Designing a minibinder against an SMI1/KNR4 family protein

The starting design is an 84-residue helical minibinder that lays its second helix across an SMI1/KNR4 family protein from Neisseriaceae, with its first and third helices supporting the edges. The structures are models, and every effect on binding is a computed judgement of the predicted interface, not a measurement.

Target sequence: MDLIERIRRFFAENEIGETAGTPDTPQDVADIGQMLNLRPNPLYQKIISEFGPCYLGLELYARHRPDDGVIIQTQWFRQAAQDAGLSGYEHFLAIADNGSGDKILLGADSNELFLFAHDSGEILPLAQEYGCAGTLDGLIGEYLEEEENRNGKEDKDAQAV

Starting binder sequence: MSRQERELAELEAELRALKDELYKLVVGDEELRPKFNKSALKFRQRAHRASRAGPESYAEIQEEFEEIYDEFKEILREARKKRQ

A model of the two together, with the target as the first chain:
Amino acid sequence: MDLIERIRRFFAENEIGETAGTPDTPQDVADIGQMLNLRPNPLYQKIISEFGPCYLGLELYARHRPDDGVIIQTQWFRQAAQDAGLSGYEHFLAIADNGSGDKILLGADSNELFLFAHDSGEILPLAQEYGCAGTLDGLIGEYLEEEENRNGKEDKDAQAV
Amino acid sequence: MSRQERELAELEAELRALKDELYKLVVGDEELRPKFNKSALKFRQRAHRASRAGPESYAEIQEEFEEIYDEFKEILREARKKRQ
């Protein structure tokens, strides 16, 4: 099943009150690439275009929300990366954070996620740091499966009706 | 606010403070940092769910927070041992 279709069903059917945000407009999405001089990841673009700012295991920044949005958050990341003496970071968007000040990074050419560890000034593969799927689609898939299993206190016998 | 809601919020706040302390303690520790990050992500996901949940879920959420608390305390114990 296509991941976007799976997300759409989750927001339509989940019982925990998760909802999509207001979709980013085509101009909102265009602003991200233009203002940051980069190519946004295609899956990320699809997600914010249809669902806007939303929670899918991570609280995803969209154009304007939360926390002033993905452009502002990426600019903060770039300043911190420059201050740490890093190179090769300009292609990353900071699409979320870990709640501890670290940014979760995504480039355009793969769905692999990275962590900017702000105290050490390092960019590290998310899979190694979290012991998880380590990709945007993988992390979202794990979240959706966990929420489906949690609601699965309605076992198959109860749901067979 | 019910008593159960207050107790849950207090546990969440305690977890958040412990998470902030642990983050600093495991900086540069290649063994403990991934363990901490995994538990901290679990905490963030559970805290998000707690913000959406109704009273029927509070006991389950409290149990999940207590599990994460135990994980954080074990990491804290290991981190302090290494500093000695």
């Amino acid at each position: 099943m296509d991941l976007i279709e799976r997300i759409r069903r989750f927001f339509a059917e989940n019982e925990i009150g998760e909802t999509a945000g207001t979709p980013d407009t085509p101009q909102d999405v265009a602003d991200i690439g233009q203002m940051l001089n980069l190519r946004p990841n295609p899956l990320y673009q699809k997600i914010i275009s249809e669902f806007g700012p939303c929670y899918l295991g991570l609280e995803l920044y969209a154009r304007h929300r939360p926390d002033d949005g993905v452009i502002i958050q990426t600019q903060w990341f770039r300043q911190a990366a420059q201050d740490a003496g890093l190179s090769g970071y300009e292609h990353f968007l900071a699409i979320a954070d870990n709640g501890s000040g670290d940014k979760i990074l995504l480039g355009a050419d793969s769905n692999e996620l990275f962590l900017f560890a702000h105290d050490s000034g390092e960019i590290l593969p998310l899979a190694q740091e979290y012991g998880c799927a380590g990709t945007l689609d993988g992390l979202i898939g794990e979240y959706l499966e966990e929420e489906e299993n949690r609601n699965g206190k309605e076992d198959k016998d109860a749901q067979a009706v | 606010m019910s008593r159960q809601e207050r107790e849950l919020a207090e546990l969440e706040a305690e977890l958040r403070a412990l998470k902030d302390e642990l983050y600093k303690l495991v900086v540069g520790d290649e063994e403990l940092r991934p363990k901490f990050n995994k538990s901290a992500l679990k905490f963030r996901q559970r805290a998000h769910r707690a913000s959406r949940a109704g009273p029927e879920s509070y006991a389950e959420i409290q149990e999940e927070f207590e599990e994460i608390y135990d994980e954080f305390k074990e990491i804290l114990r290991e981190a302090r041992k290494k500093r000695q």

On helix 1, the binder's K19 and Y23 meet target loops carrying G99, S100, D102, H118 and D119. Helix 2 runs from target E129 and Y130, past G57 and Y55, to E18. On helix 3, the binder's E60 and E64 pair with target R150. Each candidate mutates the running best, which is initially this design. Mutations always refer to the binder.

1. Problem: Binder R33, R52 and E64 form salt bridges with target E129, E18 and R150, respectively. Is the R33Y+R52M+E64S candidate predicted to bind worse than the running best? Solution: Yes, far worse, and it is discarded. The model finds no reliable placement for it. Removing three widely spaced charge pairs probably leaves the binder poorly anchored, though their separate costs are unknown.

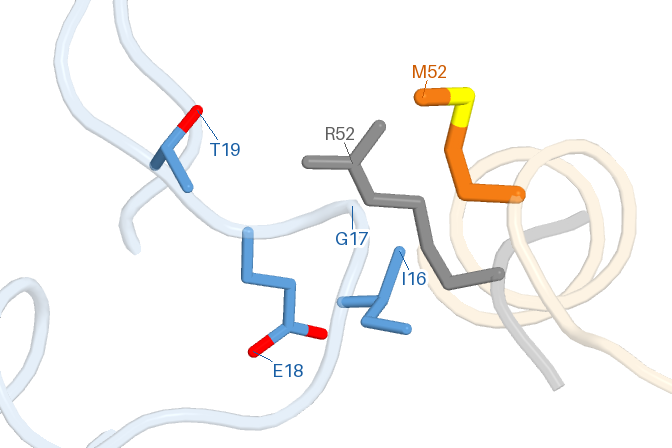
R52M near target I16, G17, E18 and T19, with the old side chain gray, the new one orange and target residues blue. The close-ups each come from a single predicted structure, whose polar contacts are dashed; the text goes by what most predictions agree on, which may be fewer bonds.

2. Problem: Binder H48, on helix 2, hydrogen bonds to target E18 and rests against E18 and Y55. Does H48W enhance predicted binding? Solution: No, it reduces it, and H48 stays. The modelled pose becomes uncertain. Tryptophan may be too bulky for a spot where the smaller ring can both pack and donate a hydrogen bond.

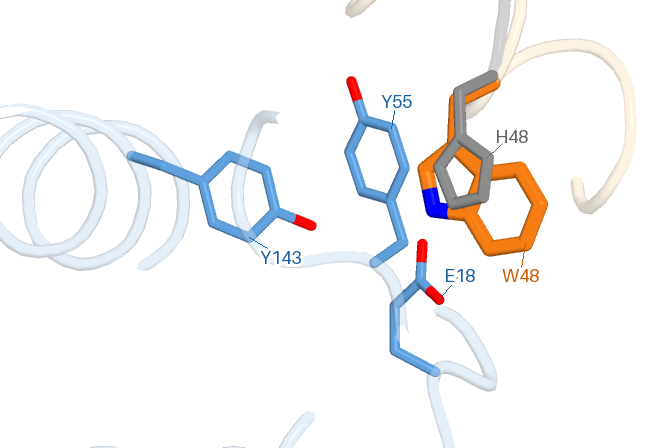
H48W overlaid on the earlier design's pose, with target E18, Y55 and Y143.

3. Problem: On helix 2, binder N37 hydrogen bonds to target E129 and touches Y130, while R49 lies against the like-charged target R150. Predict the consequence of N37D+R49E for target engagement. Solution: Probably much weaker engagement, so neither mutation is kept. No dependable pose emerges. Glutamate might seem a good partner for R150, but target E146 and E147 are nearby, and D37 would face E129. Acid meeting acid at either site could be responsible.

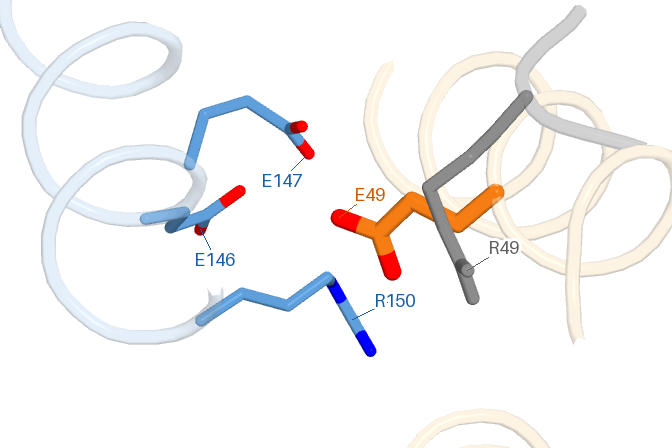
R49E with target E146, E147 and R150.

4. Problem: Binder K19 hydrogen bonds to target S100 and the backbone of G99. State whether K19M is predicted to be favourable or unfavourable for binding. Solution: Neither; it looks neutral, and K19 stays. Methionine makes no lasting contact, while binder R44 shifts from target D97 to hydrogen bond with N98 and S100. The lysine's bonds seem dispensable, perhaps because R44 compensates.

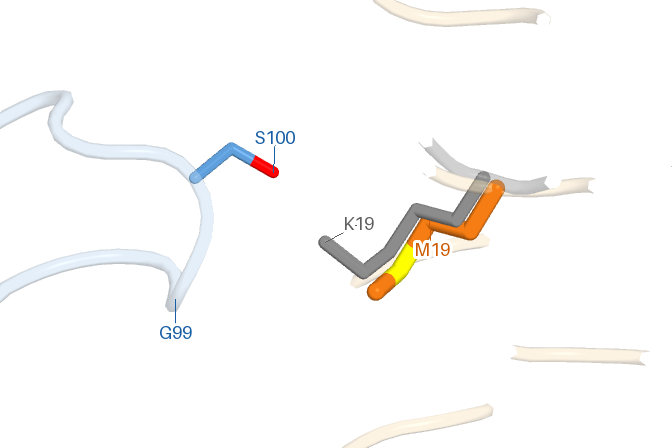
K19M beside target G99 and S100.

5. Problem: Binder R33 pairs with target E129, H48 contacts E18 and Y55, and R49 leans on R150. Suppose R33H+H48L+R49E were present. Would the model make this a poorer binder? Solution: Yes, a much poorer one, with no trustworthy pose, and it is set aside. It probably gives up a salt bridge and a hydrogen bond while adding acid near acid. R49E also appears in candidate 3, which makes it a suspect without isolating it.

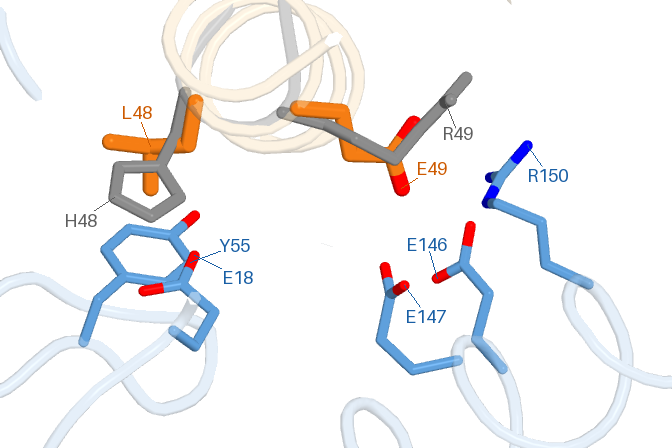
H48L+R49E overlaid on the earlier design's pose, with target E18, Y55, E146, E147 and R150.

6. Problem: Binder R16, on helix 1, has no persistent contact with the target. Is the R16E candidate predicted to bind worse than the running best? Solution: No, it is better, and it becomes the running best. E16 makes no persistent contact either, so the contacts do not explain the gain. An effect on the binder's own helix is possible.

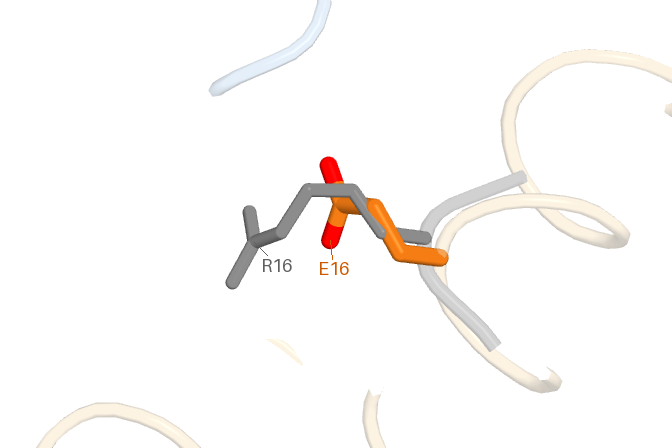
R16E, with no target residue close enough to be drawn.

7. Problem: Binder Q45, midway along helix 2, hydrogen bonds to the backbone of target G57. Does Q45R enhance predicted binding? Solution: Yes, it does, and it is carried forward. Arginine retains that bond and also packs against G57, while binder Y23 gains a bond to the backbone of target D119. The longer, positive side chain probably fits more snugly and suits the acidic surroundings.

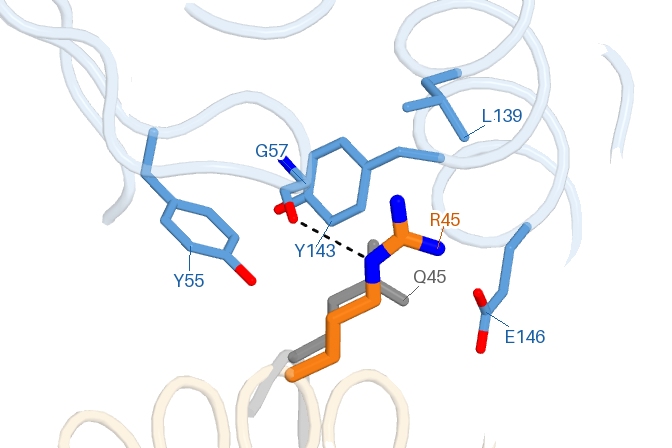
Q45R among target Y55, G57, L139, Y143 and E146.

8. Problem: Binder K19 bonds to the backbone of target G99, and Y23 lies against S100, D102, H118 and D119, hydrogen bonding to the last three. Predict the consequence of K19L+Y23K for target engagement. Solution: Probably stronger engagement, and both mutations enter the running best. L19 only grazes S100, but K23 forms salt bridges with D102 and D119. Binder R45 gains a bridge to target E146, R33 reaches L124, and R44 trades D97 for a bond to G99. Lysine between two aspartates is the likeliest source of the gain, although it is not tested alone.

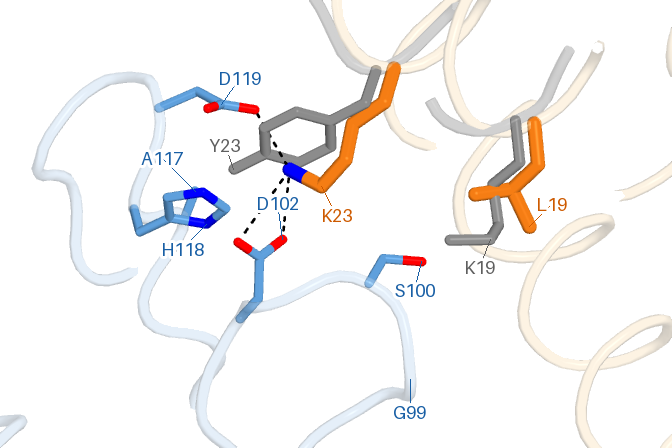
K19L+Y23K with target G99, S100, D102, A117, H118 and D119.

9. Problem: Binder E30, in a loop, has no regular target contact; P34, early in helix 2, touches target E129; and R52 pairs with E18 and bonds to the backbones of I16 and G17. State whether E30Q+P34V+R52K is predicted to be favourable or unfavourable. Solution: Neither; it looks neutral and is not adopted. Q30 reaches target Q128, V34 still touches E129, and K52 preserves the E18 bridge. Binder R33 loses its packing against L124 and E129, so small gains and losses may cancel.

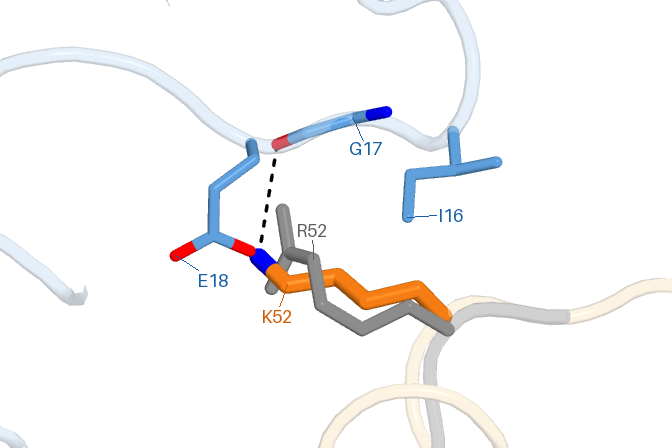
R52K beside target I16, G17 and E18.

10. Problem: Binder R52, late in helix 2, contacts target I16, G17 and E18. Suppose R52K alone were present. Would the model make this a poorer binder? Solution: No, about as good as before, and R52 stays. Lysine keeps the E18 bridge and the G17 backbone bond, and packs against I16. Either positive side chain appears adequate here.

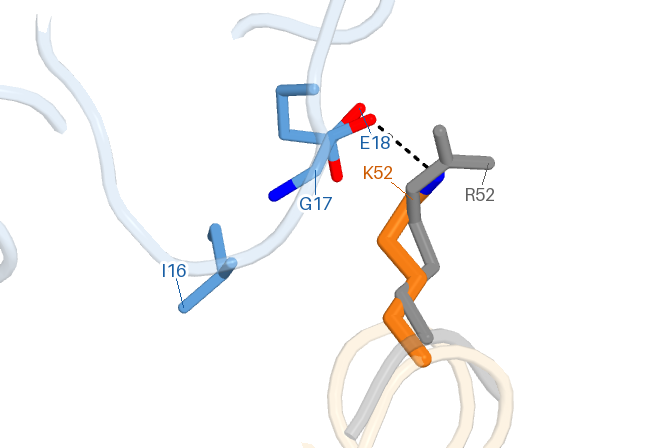
R52K as a single mutation, with target I16, G17 and E18.

11. Problem: Binder P34 sits against target E129. Is the P34V candidate predicted to bind worse than the running best? Solution: Yes, it is worse, and proline stays. Valine still touches E129, but binder N37 moves its hydrogen bond to that residue's backbone, V27 loses target D119, and R33 loses L124. Proline may set the shape of the helix's first turn and so position its neighbours. With R52K neutral alone, E30Q may have offset this cost in candidate 9.

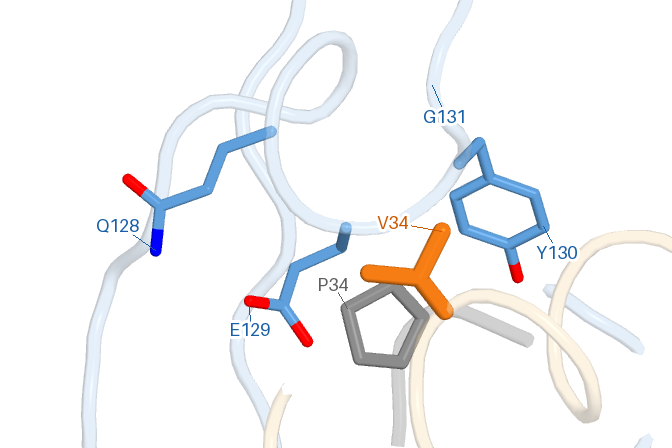
P34V with target Q128, E129, Y130 and G131.

12. Problem: Binder L19 brushes target S100, and P34 rests on E129. Does L19K+P34V enhance predicted binding? Solution: No, it reduces it, and the pair is dropped. K19 regains the G99 backbone bond and binder R44 returns to target D97, but R33 again loses L124. Since P34V alone also ranks worse, it is the likely cause, and the lysine does not rescue it.

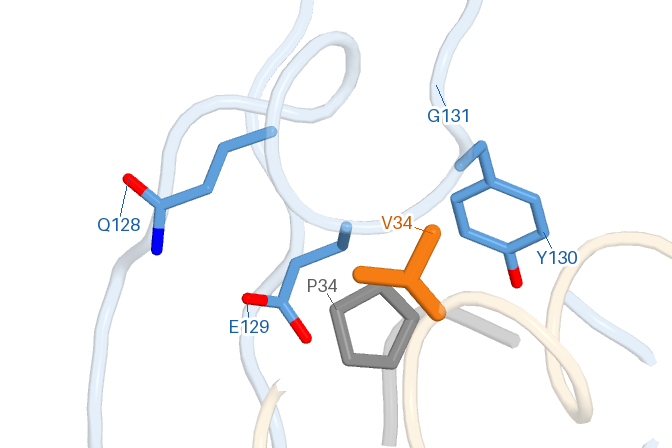
P34V, in the candidate that also carries L19K, with target Q128, E129, Y130 and G131.

13. Problem: Binder L19 lightly touches target S100. On helix 2, R44 bonds to and packs against target G99, while R46 sits near the like-charged R150. Predict the consequence of L19K+R44G+R46A for target engagement. Solution: Probably stronger engagement, and all three mutations are carried forward. K19 bonds to the G99 backbone, G44 just grazes target Y55, and A46 has no lasting contact. Removing R46 may ease repulsion from R150, and removing R44 may leave the G99 loop to K19, but the credit cannot be divided.

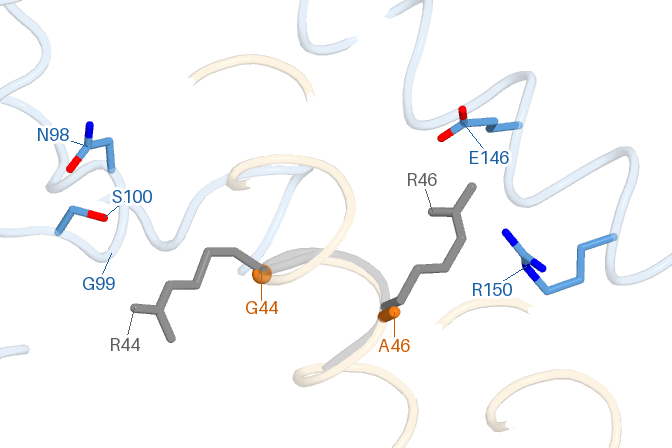
R44G+R46A with target N98, G99, S100, E146 and R150.

14. Problem: Binder E60 pairs with target R150 but also lies near the acidic E154. State whether E60Y is predicted to be favourable or unfavourable. Solution: Neither; it looks neutral, and E60 stays. Tyrosine packs against target E154 and D157 and hydrogen bonds to D157. These contacts and the relief of repulsion plausibly balance the lost salt bridge.

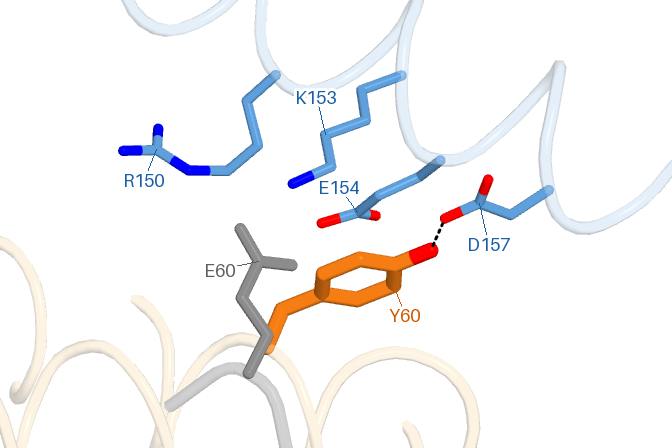
E60Y among target R150, K153, E154 and D157.

15. Problem: Binder R49 now pairs with target E147 beside R150, R52 pairs with E18, and S57, on helix 3, skims E154. Suppose R49Y+R52H+S57N were present. Would the model make this a poorer binder? Solution: No, about as good as before, and the running best stands. Y49 packs against target I16 and R150, H52 touches I16 and hydrogen bonds to E18, and N57 still only skims E154. New packing, a hydrogen bond and less repulsion apparently make up for two salt bridges.

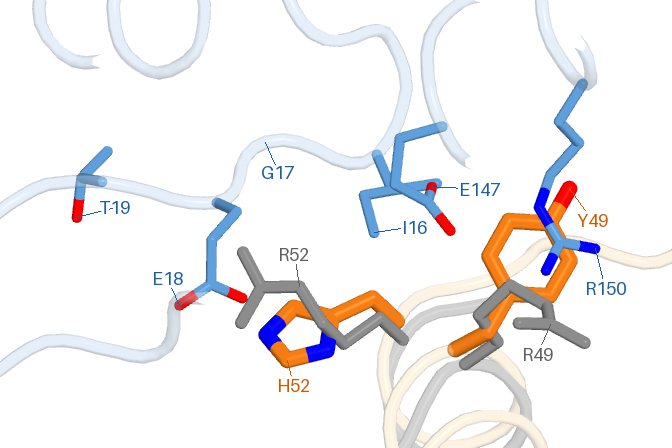
R49Y+R52H with target I16, G17, E18, T19, E147 and R150.

16. Problem: Binder K19 bonds to target G99, P34 touches E129, and E56, on helix 3, has no stable contact. Is the K19R+P34L+E56H candidate predicted to bind worse than the running best? Solution: Yes, it is worse, and it is not kept. R19 loses the hydrogen bond, L34 packs against target Y130 instead of E129, and H56 hardly reaches E154. Binder R52 also loses its bridge to target E18. The result fits a preference for proline at 34, though the other mutations may contribute.

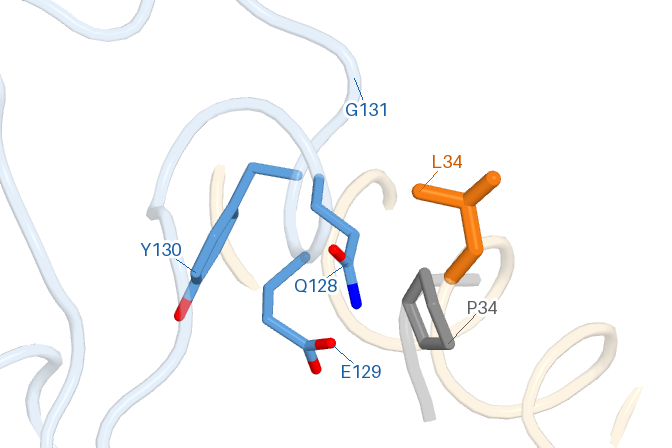
P34L with target Q128, E129, Y130 and G131.

17. Problem: Binder K23 bridges target D102 and D119, the loop residue V27 touches D119, and H48 contacts E18 and Y55. Does K23A+V27E+H48R enhance predicted binding? Solution: No, it reduces it greatly, and the candidate is discarded. A23 loses both bridges, and E27 puts a negative charge beside D119. R48 does form bridges with target E18 and E59, so the damage more plausibly lies at the aspartate patch, although no mutation is isolated.

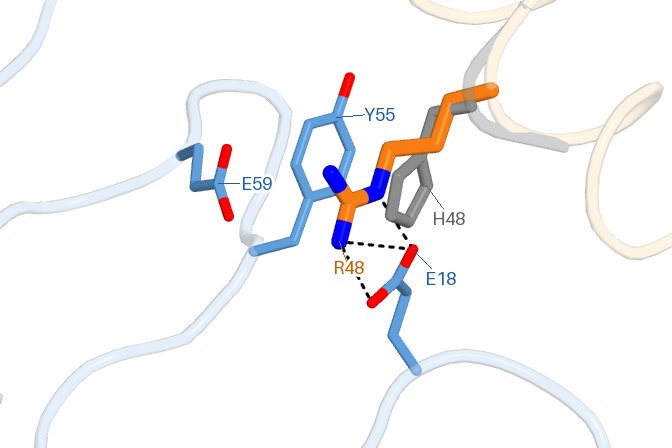
H48R with target E18, Y55 and E59.

18. Problem: Binder R45 bonds to the backbone of target G57, packs against G57 and Y143, and pairs with E146. Predict the consequence of R45M for target engagement. Solution: Probably much weaker engagement, so R45 stays. Methionine packs against target Y55 and G57, and its backbone bonds to Y55, but the G57 bond, Y143 contact and E146 bridge vanish. Together with Q45R, this suggests that the site needs a hydrogen bond donor, ideally a long, positive one.

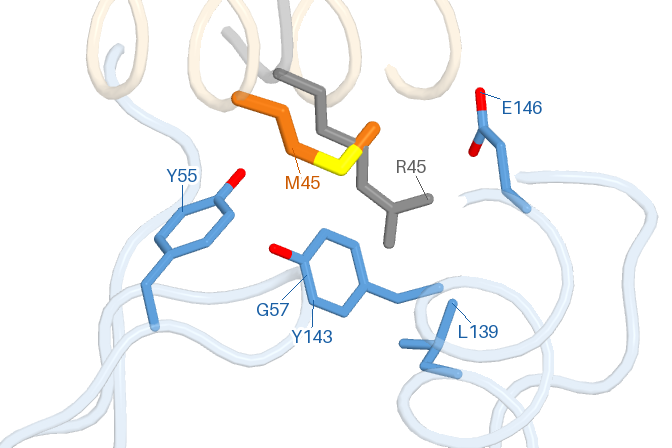
R45M among target Y55, G57, L139, Y143 and E146.

The overall best is candidate 13, which ranks far above the start and has a confidently predicted interface. It carries R16E+Y23K+R44G+Q45R+R46A, with position 19 back to lysine.

Final binder sequence: MSRQERELAELEAELEALKDELKKLVVGDEELRPKFNKSALKFGRAAHRASRAGPESYAEIQEEFEEIYDEFKEILREARKKRQ

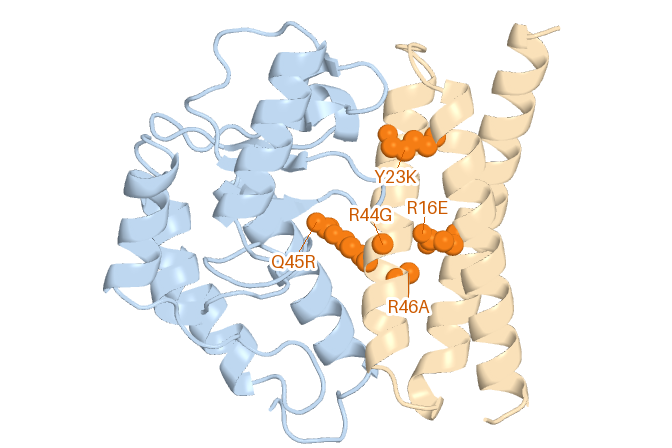
The whole final complex, with the target pale blue, the binder pale orange and side chains that differ from the start shown as orange spheres.

The predictions favor a binder that meets this largely acidic surface with well-placed positive side chains. The clearest case is arginine at binder position 45, reaching target G57, Y143 and E146. Lysine at 23 suits target D102 and D119, histidine at 48 fits against E18 and Y55, and proline at 34 is preferred beside E129. Binder R33, N37 and L41 hold the target's E129 and Y130, and E64 pairs with R150, though none of these is tested alone.

Other binder positions look more flexible: 19 takes lysine or methionine, 52 arginine or lysine, and 60 glutamate or tyrosine. Glutamate is favored at 16 for reasons the contacts do not reveal, and small residues at 44 and 46 do well as part of a combination. The predictions argue against methionine at 45, tryptophan at 48 and valine alone at 34. On the evidence of combined mutations, they also discourage acids at 27, 37 or 49 and the removal of several salt bridges with nothing to replace them.